Sequential redesign of a 91-residue minibinder against a pyridoxamine 5'-phosphate oxidase N-terminal domain-containing protein from Methanomicrobiales

Target sequence: MVIMPDNLVALLRDWHSVPVATTGADGMPNVAAKSIMVRDPETIIWGELYFMQTYENLTRHPVASLCVWEWTSPFTAYKVKGRVVIHRHDKVTAALDKRVWAGHTEEFATRIEGMAAVVLTVEEIYDQTPRLEAAGKRIA
Starting binder sequence: EDEKFDEFELFNLKNFLYGVAFEKGVDVFSVRRLIRALQEPDRGRAARAVFRSMSRRDRRAVLAELAKAIRKADPEFAQVLERLRRYLLSR

Structure prediction before any mutation:
């Protein structure tokens, strides 16, 4: 089990969204910005509301990569890879729907019934900070 | 001391604060710093320090949108917004 360091957790929590990469059926990469929640230092969660390419790719190939970085000094950057489990119509999605919608106004309540919860278990963490050795070092 | 925000509360606060930035033109890096401060052990002091470093225009926009959201939000989230407001305005 891989544990994210505190600074990585903080970065994932304080940005509006992060790019999430998935693999298409033809091997074509897909990337989309996702507003994510860190449930615990091993687990990243986001919702799929519109069931588009990210969702389709994960249904077929349940692995994802994401990155996040610090814009200011000192610059730091991370890459995370992990395996995904998609939840629908269960207690995971019910808890997410209830607590997330509690923070929304009425105008968002009519968008989609039954959001899917994407739960990523972290498997690999890389230091992507640009340094003299810029190859990206695996740190867990 | 300062009551911790759980992961759902922080997520909802993040979405609210970035919403204020996108809709009212508040500096997004100030919002990011504010959210980081809310994750600190001394979050009330940390958040207030960030808030006081923001322009008067941005501070007014945040407070105005907080007041509106507190009136409209579901009771659970309204209390989270009130906690944020108290942190920003405390001495």
């Amino acid at each position: 089990m891989v544990i994210m360091p505190d600074n990585l957790v903080a970065l994932l929590r304080d940005w509006h969204s992060v790019p999430v990469a998935t693999t298409g059926a033809d091997g074509m990469p897909n990337v989309a910005a996702k507003s994510i929640m860190v449930r615990d230092p091993e687990t990243i969660i986001w919702g799929e509301l519109y069931f588009m390419q990210t969702y389709e790719n994960l249904t077929r190939h349940p692995v994802a990569s994401l990155c996040v970085w610090e814009w200011t000094s000192p610059f730091t950057a991370y890459k995370v890879k992990g395996r995904v489990v998609i939840h629908r119509h269960d207690k995971v999605t019910a808890a997410l729907d209830k607590r997330v919608w509690a923070g929304h106004t009425e105008e968002f309540a009519t968008r989609i019934e039954g959001m899917a919860a994407v739960v990523l278990t972290v498997e690999e963490i890389y230091d992507q900070t640009p340094r003299l050795e810029a190859a990206g070092k695996r740190i867990a | 001391e300062d009551e911790k925000f759980d992961e759902f509360e922080l997520f909802n606060l993040k979405n609210f604060l970035y919403g204020v930035a996108f809709e009212k033109g508040v500096d997004v890096f100030s919002v990011r710093r504010l959210i980081r401060a809310l994750q600190e052990p001394d979050r009330g002091r940390a958040a207030r320090a960030v808030f006081r470093s923001m322009s008067r225009r941005d501070r007014r926009a945040v407070l105005a949108e907080l007041a509106k959201a507190i009136r409209k939000a579901d009771p659970e989230f309204a209390q989270v917004l009130e906690r944020l407001r108290r942190y920003l305005l405390s001495r």

The targeted site combined three kinds of surface. One was a helical stretch from Asn7 to Asp14 running into a loop at Trp15 and His16. The second was a hydrophobic patch around Ser35, Ile36, Met37, Leu96 and Val100, bordered by the cationic Arg99. The third was a loop from Ala102 to Thr105. In the starting model, binder helix 1 lay across the patch, helix 2 faced Asp14 and Trp15, and the loop at Asp74 and the start of helix 5 met the Ala102 loop. All structures and outcomes here were computed; none of these binders was made or tested, and every effect on binding is a prediction. Each candidate was compared with the parent, the best design so far, and replaced it only if predicted to be better.

Candidate 1 carried E76S+F77R, at the start of helix 5. Assuming the binder acquires both changes, the complex with the target was predicted to be far less stable. In the parent, Glu76 formed a salt bridge with target Arg99, and Phe77 packed against Ala102 and Gly103. The candidate's placement was too uncertain to read new contacts. Serine cannot replace the lost negative charge, which may have contributed; the two changes were not separated.

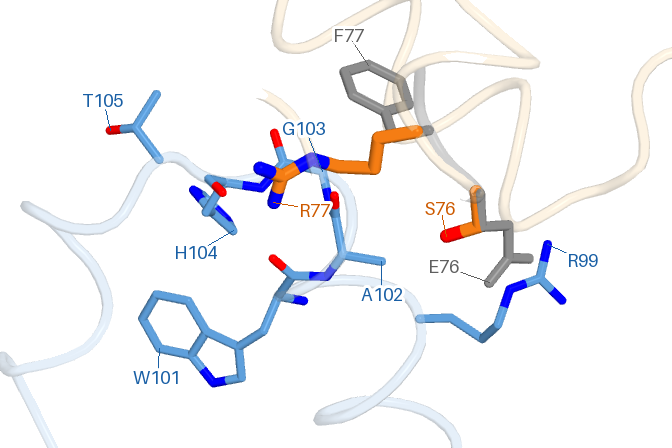
Close-up of E76S and F77R laid onto the earlier pose, with the old side chains in gray, the new ones in orange and target residues, including Arg99, Ala102 and Gly103, in blue. Here and below, any dashes link polar atoms that lie close in one sampled model; only those that persist from model to model count as bonds in the text.

Candidate 2 carried R36A, on helix 2. The predicted grip of this variant on the target loosened greatly. Arg36 had packed on target Ala10 and Asp14 and had paired its positive charge with Asp14. Alanine has neither the charge nor the length to do this, a likely reason for the decline, although the model offered no reliable interface for the variant.

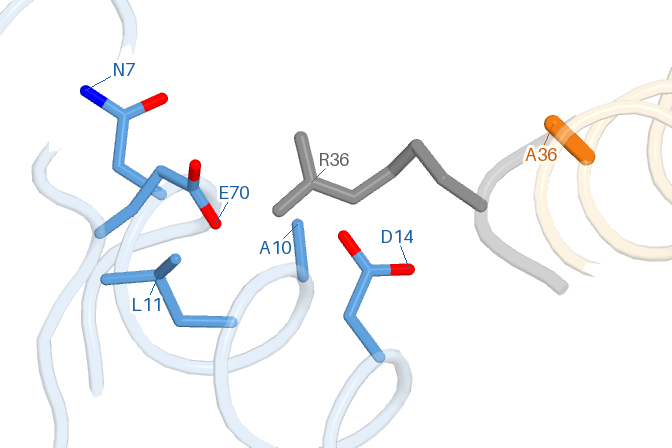
Close-up of R36A, with target residues Ala10, Leu11 and Asp14 among those drawn.

Candidate 3 carried F8N on helix 1 and R32Y on helix 2. Predicted engagement of the target by the variant waned severely. Phe8 had covered target Met37, Ala95, Leu96 and Arg99, while Arg32 had bridged to both Asp14 and Glu70 and rested on Trp15. The new contacts could not be read with confidence. Asparagine is less hydrophobic and tyrosine lacks arginine's charge, so either change could have hurt.

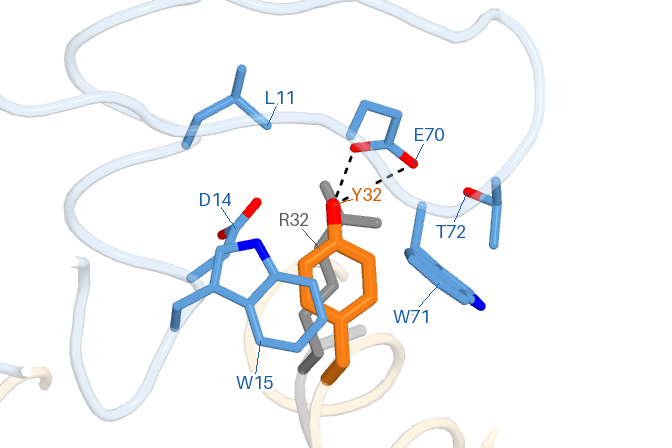
Close-up of R32Y, with target residues Asp14, Trp15 and Glu70 among those drawn.

Candidate 4 carried D6N, in the loop before helix 1, and F11Y. Assuming the binder acquires both, the complex was predicted to be less stable. Asp6 lost its salt bridge with target Arg99, as expected when the charge is removed. Tyr11 kept Ser35, Ile36 and Met37, exchanged Val100 for Leu96, and gained a hydrogen bond to the backbone of Ser35. Elsewhere, contacts to Arg99 from Phe8, Asn12 and Glu76 also disappeared. The new hydrogen bond apparently did not offset these losses, whichever change caused them.

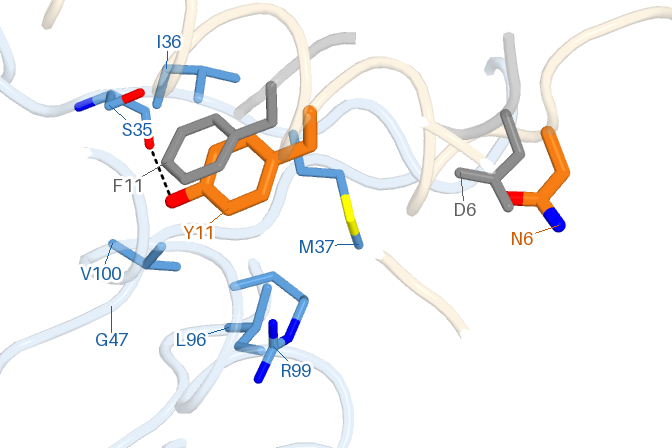
Close-up of D6N and F11Y, with target residues Ser35, Met37, Leu96 and Arg99 among those drawn.

Candidate 5 carried F8E on helix 1 and Q39M on helix 2. The predicted grip of the variant on the target loosened greatly. Phe8 had held the Met37, Ala95, Leu96 and Arg99 surface, and Gln39 had packed on Arg13. No dependable pose emerged for the pair. A charged glutamate is poorly suited to the hydrophobic part of that surface, even with Arg99 nearby, but the contribution of Q39M is unknown.

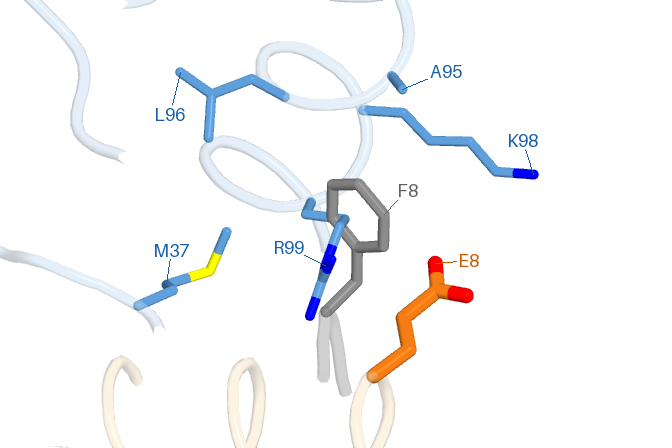
Close-up of F8E, with target residues Met37, Ala95, Leu96 and Arg99 among those drawn.

Candidate 6 carried F8D+K14R, both on helix 1. Predicted engagement of the target by the variant waned. Asp8 formed salt bridges with target Arg39 and Arg99 but gave up Met37, Ala95 and Leu96. Arg14 kept the backbone hydrogen bonds of Lys14 to Trp15 and Ile36, added others to Leu12, Arg13 and Ser35, and also packed on His16. Glu7 gained a bridge to Arg13, while Asp6 lost its bridge to Arg99. More polar contacts did not mean a better prediction, perhaps because hydrophobic cover was lost at position 8.

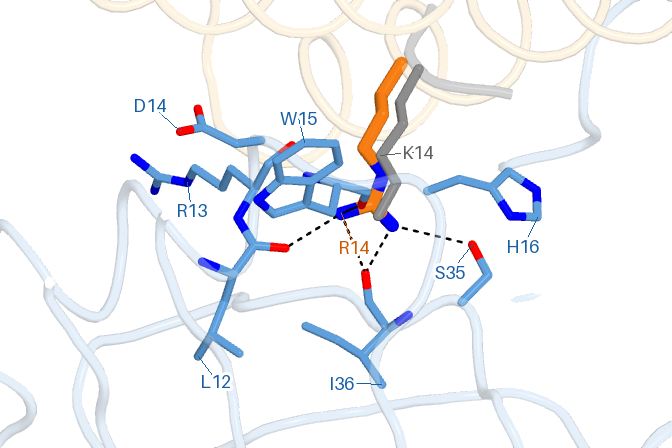
Close-up of K14R, with target residues Leu12, Trp15, His16, Ser35 and Ile36 among those drawn.

Candidate 7 carried D74K, in the loop before helix 5. Assuming the binder acquires this change, the complex was predicted to be more stable, and it became the parent. Asp74 had packed on target Ala102; Lys74 made only marginal contact with Ala102 and Glu106. The reversed charge may suit the nearby acidic Glu106, but no salt bridge was modelled, so the contacts do not fully explain the gain.

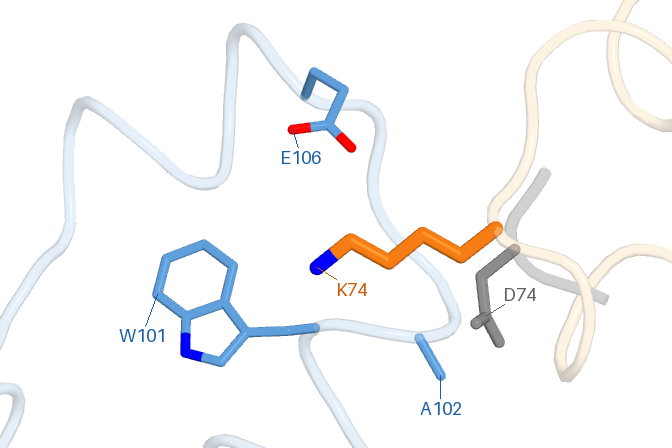
Close-up of D74K, with target residues Trp101, Ala102 and Glu106 drawn.

Candidate 8 carried F11G+N12F, neighbors on helix 1. The predicted grip of the variant on the target loosened greatly. Phe11 had filled the patch formed by Ser35, Ile36, Met37 and Val100, and Asn12 had hydrogen-bonded to the backbone of Arg99 while touching Val100. The variant's interface was unresolved. Glycine offers no side chain to fill the patch, and phenylalanine cannot make asparagine's hydrogen bond, so both changes are plausible contributors.

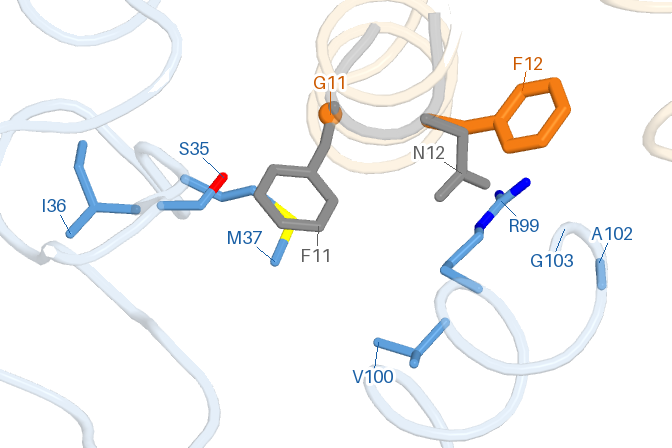
Close-up of F11G and N12F, with target residues Ile36, Met37, Arg99 and Val100 among those drawn.

Candidate 9 carried F8W+F11L, on helix 1. Predicted engagement of the target by the variant waned severely. In the parent, Phe8 lay against target Met37, Leu96, Arg99 and Val100, and Phe11 against Ser35, Ile36, Met37 and Val100. Both replacements were hydrophobic, yet the model could not settle on an interface. The bulkier tryptophan and the smaller, non-aromatic leucine may have fitted poorly, but the pair does not show which mattered.

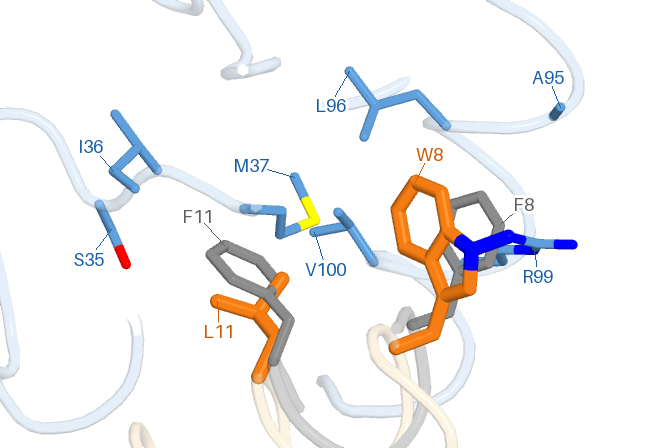
Close-up of F8W and F11L, with target residues Met37, Leu96, Arg99 and Val100 among those drawn.

Candidate 10 carried Y18W on helix 1 and R33A on helix 2. Assuming the binder acquires both, the complex was predicted to be more stable, and it became the parent. Trp18 preserved Tyr18's contacts: a hydrogen bond to the backbone of Asp14 and packing on Trp15 and His16. Residue 33 touched no target residue before or after. Glu7 gained packing on Arg39 and Gln39 on Ala10, while Phe29 lost Trp15. Tryptophan's larger aromatic surface may have helped, but the gain belongs to the pair.

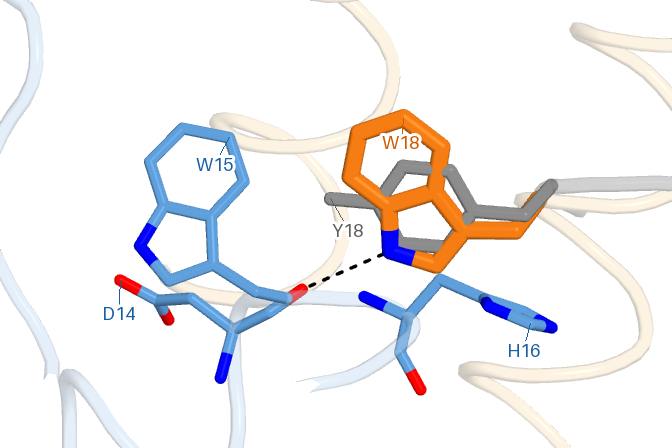
Close-up of Y18W, with target residues Asp14, Trp15 and His16 drawn.

Candidate 11 carried N12Y on helix 1 and R36E on helix 2. The predicted grip of the variant on the target loosened greatly. Asn12 had hydrogen-bonded to the backbone of Arg99 and Trp101, and Arg36 had paired with Asp14. The new arrangement was too uncertain to interpret. Glutamate would place a negative charge near the acidic Asp14, a probable source of repulsion, though N12Y may also have contributed.

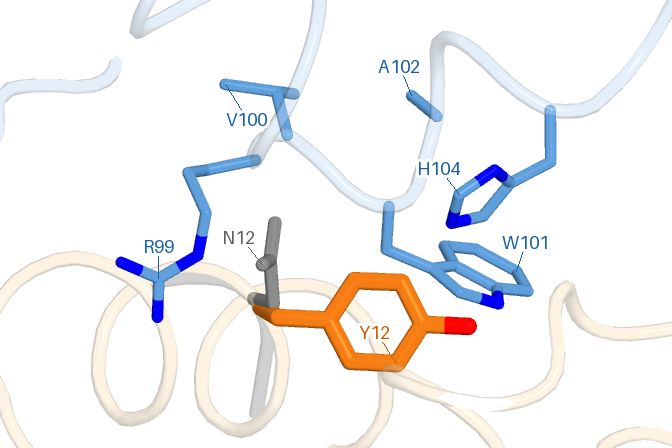
Close-up of N12Y laid onto the earlier pose, with target residues Arg99, Val100, Trp101 and His104 among those drawn.

Candidate 12 carried D2N, near the binder's amino terminus. Predicted engagement of the target by the variant persisted essentially unchanged, and the parent was retained. Neither Asp2 nor Asn2 made a steady contact with the target, which fits the absence of an effect.

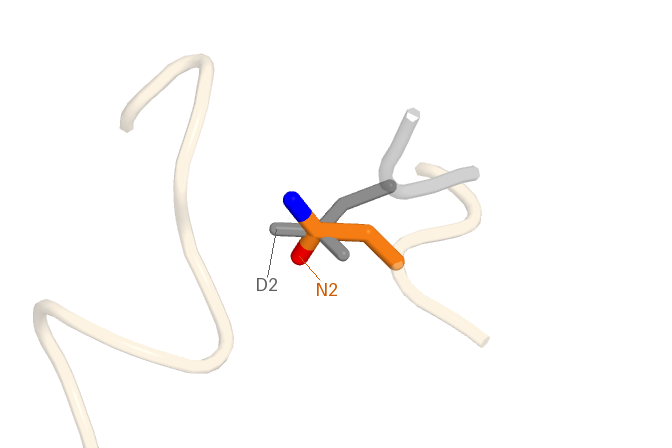
Close-up of D2N, with no target residue close enough to be drawn.

Candidate 13 carried N12I alone. Assuming the binder acquires this change, the complex was predicted to be far less stable. Asn12's hydrogen bonds to the backbone of Arg99 and Trp101 were gone, and the binder moved to a different pose, where the backbone of Ile12 hydrogen-bonded to target Tyr50. Isoleucine's side chain cannot form hydrogen bonds, which probably made the original placement less favorable.

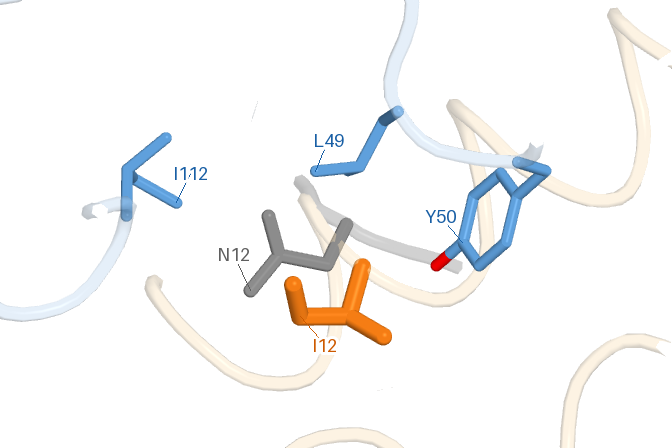
Close-up of N12I with the old binder laid onto the new pose, showing target residues Leu49, Tyr50 and Ile112.

Candidate 14 carried K74Y, in the loop before helix 5. The predicted grip of the variant on the target loosened. Lys74 had packed on His104; Tyr74 packed on Ala102 and Glu106 instead. Lys14 gained a hydrogen bond to the backbone of Leu12, and Phe77 gained packing on Ala102, but Gln39 lost Ala10 and Glu76 lost its salt bridge with Arg99. That lost charge pairing may account for part of the decline.

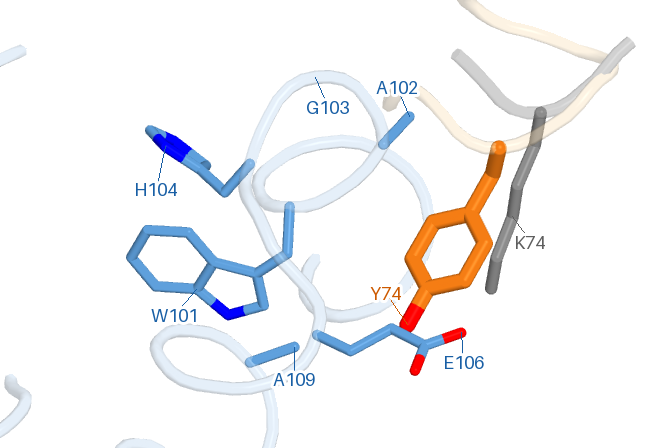
Close-up of K74Y, with target residues Ala102, His104 and Glu106 among those drawn.

Candidate 15 carried V28P+I35V, both on helix 2. Predicted engagement of the target by the variant intensified, and it became the parent. Position 28 had no steady target contact with either residue, and Val35 packed on Asp14 just as Ile35 had. The listed contacts therefore do not explain the gain, nor can it be assigned to one change.

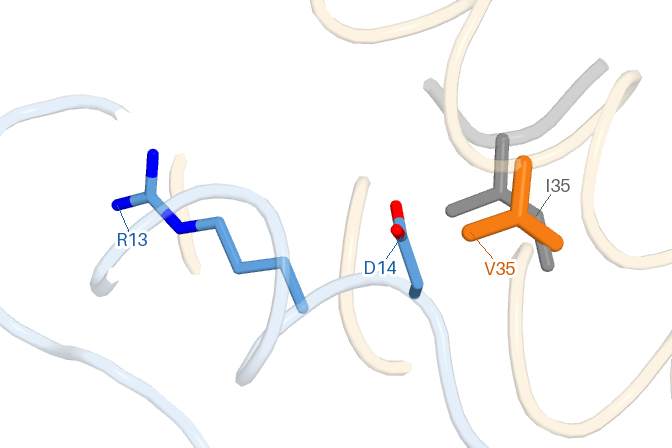
Close-up of I35V, with target residues Arg13 and Asp14 drawn.

Candidate 16 carried R32W+V35K, on helix 2. Assuming the binder acquires both, the complex was predicted to be far less stable. Arg32 had bridged to Asp14 and Glu70 and packed on Trp15, and Val35 had packed on Asp14. The variant had no interpretable interface. Tryptophan cannot supply arginine's charge, and the lysine introduced at position 35 evidently did not compensate.

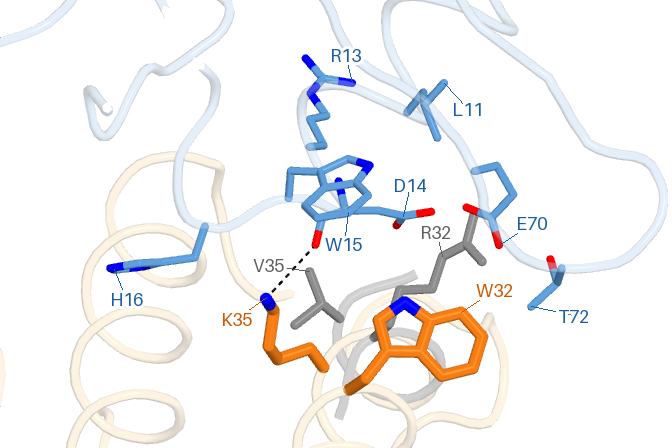
Close-up of R32W and V35K, with target residues Asp14, Trp15 and Glu70 among those drawn.

Candidate 17 carried K14E on helix 1 and K74L in the loop before helix 5. The predicted grip of the variant on the target loosened greatly. Lys14 had hydrogen-bonded to the backbone of Trp15, His16 and Ile36, and Lys74 to that of Ala102. No new contacts could be assigned reliably. Leucine's side chain cannot hydrogen-bond and glutamate reverses lysine's charge, so either change may have been harmful.

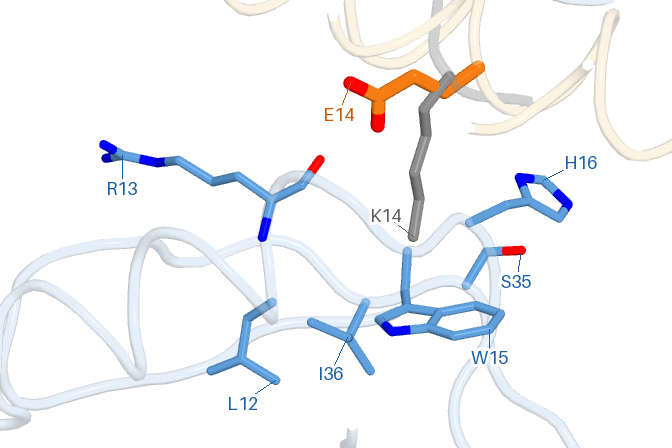
Close-up of K14E, with target residues Trp15, His16 and Ile36 among those drawn.

Candidate 18 carried F77Y, on helix 5. Predicted engagement of the target by the variant persisted nearly unchanged, and the parent was retained. Both Phe77 and Tyr77 packed on His104. Keeping the aromatic ring probably preserved the contact, while the added hydroxyl brought no modelled hydrogen bond.

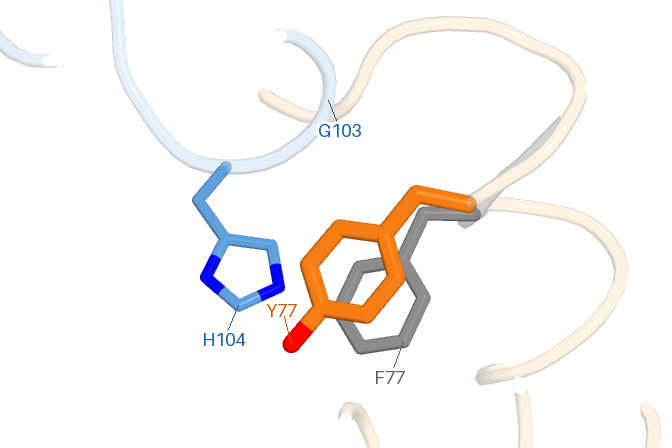
Close-up of F77Y, with target residues Gly103 and His104 drawn.

Candidate 19 carried F8D alone. Assuming the binder acquires this change, the complex was predicted to be far less stable. Asp8 formed a salt bridge with Arg99 but lost Met37, Leu96 and Val100, while Asp6 lost its own bridge to Arg99. Glu7 gained a bridge to Arg13, yet Leu10 no longer packed there. The new charge pairing apparently could not repay the lost hydrophobic contact.

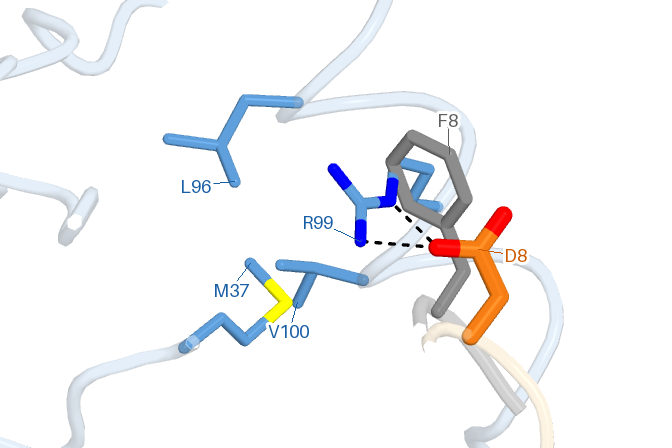
Close-up of F8D, with target residues Met37, Leu96, Arg99 and Val100 drawn.

The best design was therefore candidate 15, which combined D74K, Y18W, R33A, V28P and I35V. Its predicted binding was much stronger than that of the starting binder.

Final binder sequence: EDEKFDEFELFNLKNFLWGVAFEKGVDPFSVRALVRALQEPDRGRAARAVFRSMSRRDRRAVLAELAKAIRKAKPEFAQVLERLRRYLLSR

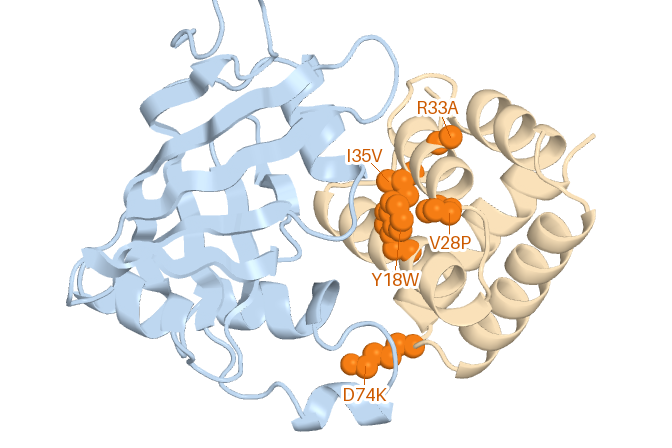
The whole final complex, with the target in pale blue, the binder in pale orange and the side chains that differ from the start as orange spheres.

Taken together, the predictions favor a binder that meets the Met37, Leu96 and Val100 patch with phenylalanine at positions 8 and 11. Aspartate alone at position 8 was strongly unfavorable; the other replacements at these two positions also failed, but only in combinations. Asparagine suits position 12, where it reaches target backbone: isoleucine alone was harmful, and aromatic residues failed alongside other changes. Facing Asp14 and Glu70, the predictions favor arginine at positions 36 and 32, with the evidence clearer for 36, where alanine was tested alone. Position 18 accepts a large aromatic residue beside Trp15 and His16, and position 35 a small aliphatic one. Lysine is favored at position 74 over aspartate or tyrosine, and either phenylalanine or tyrosine serves at 77. Lysine at 14 and acidic residues at 6 and 76 fit the modelled contacts, but their replacements were tested only in pairs. What to avoid is trading hydrophobic cover for an extra salt bridge to Arg99, or removing positive charge opposite Asp14.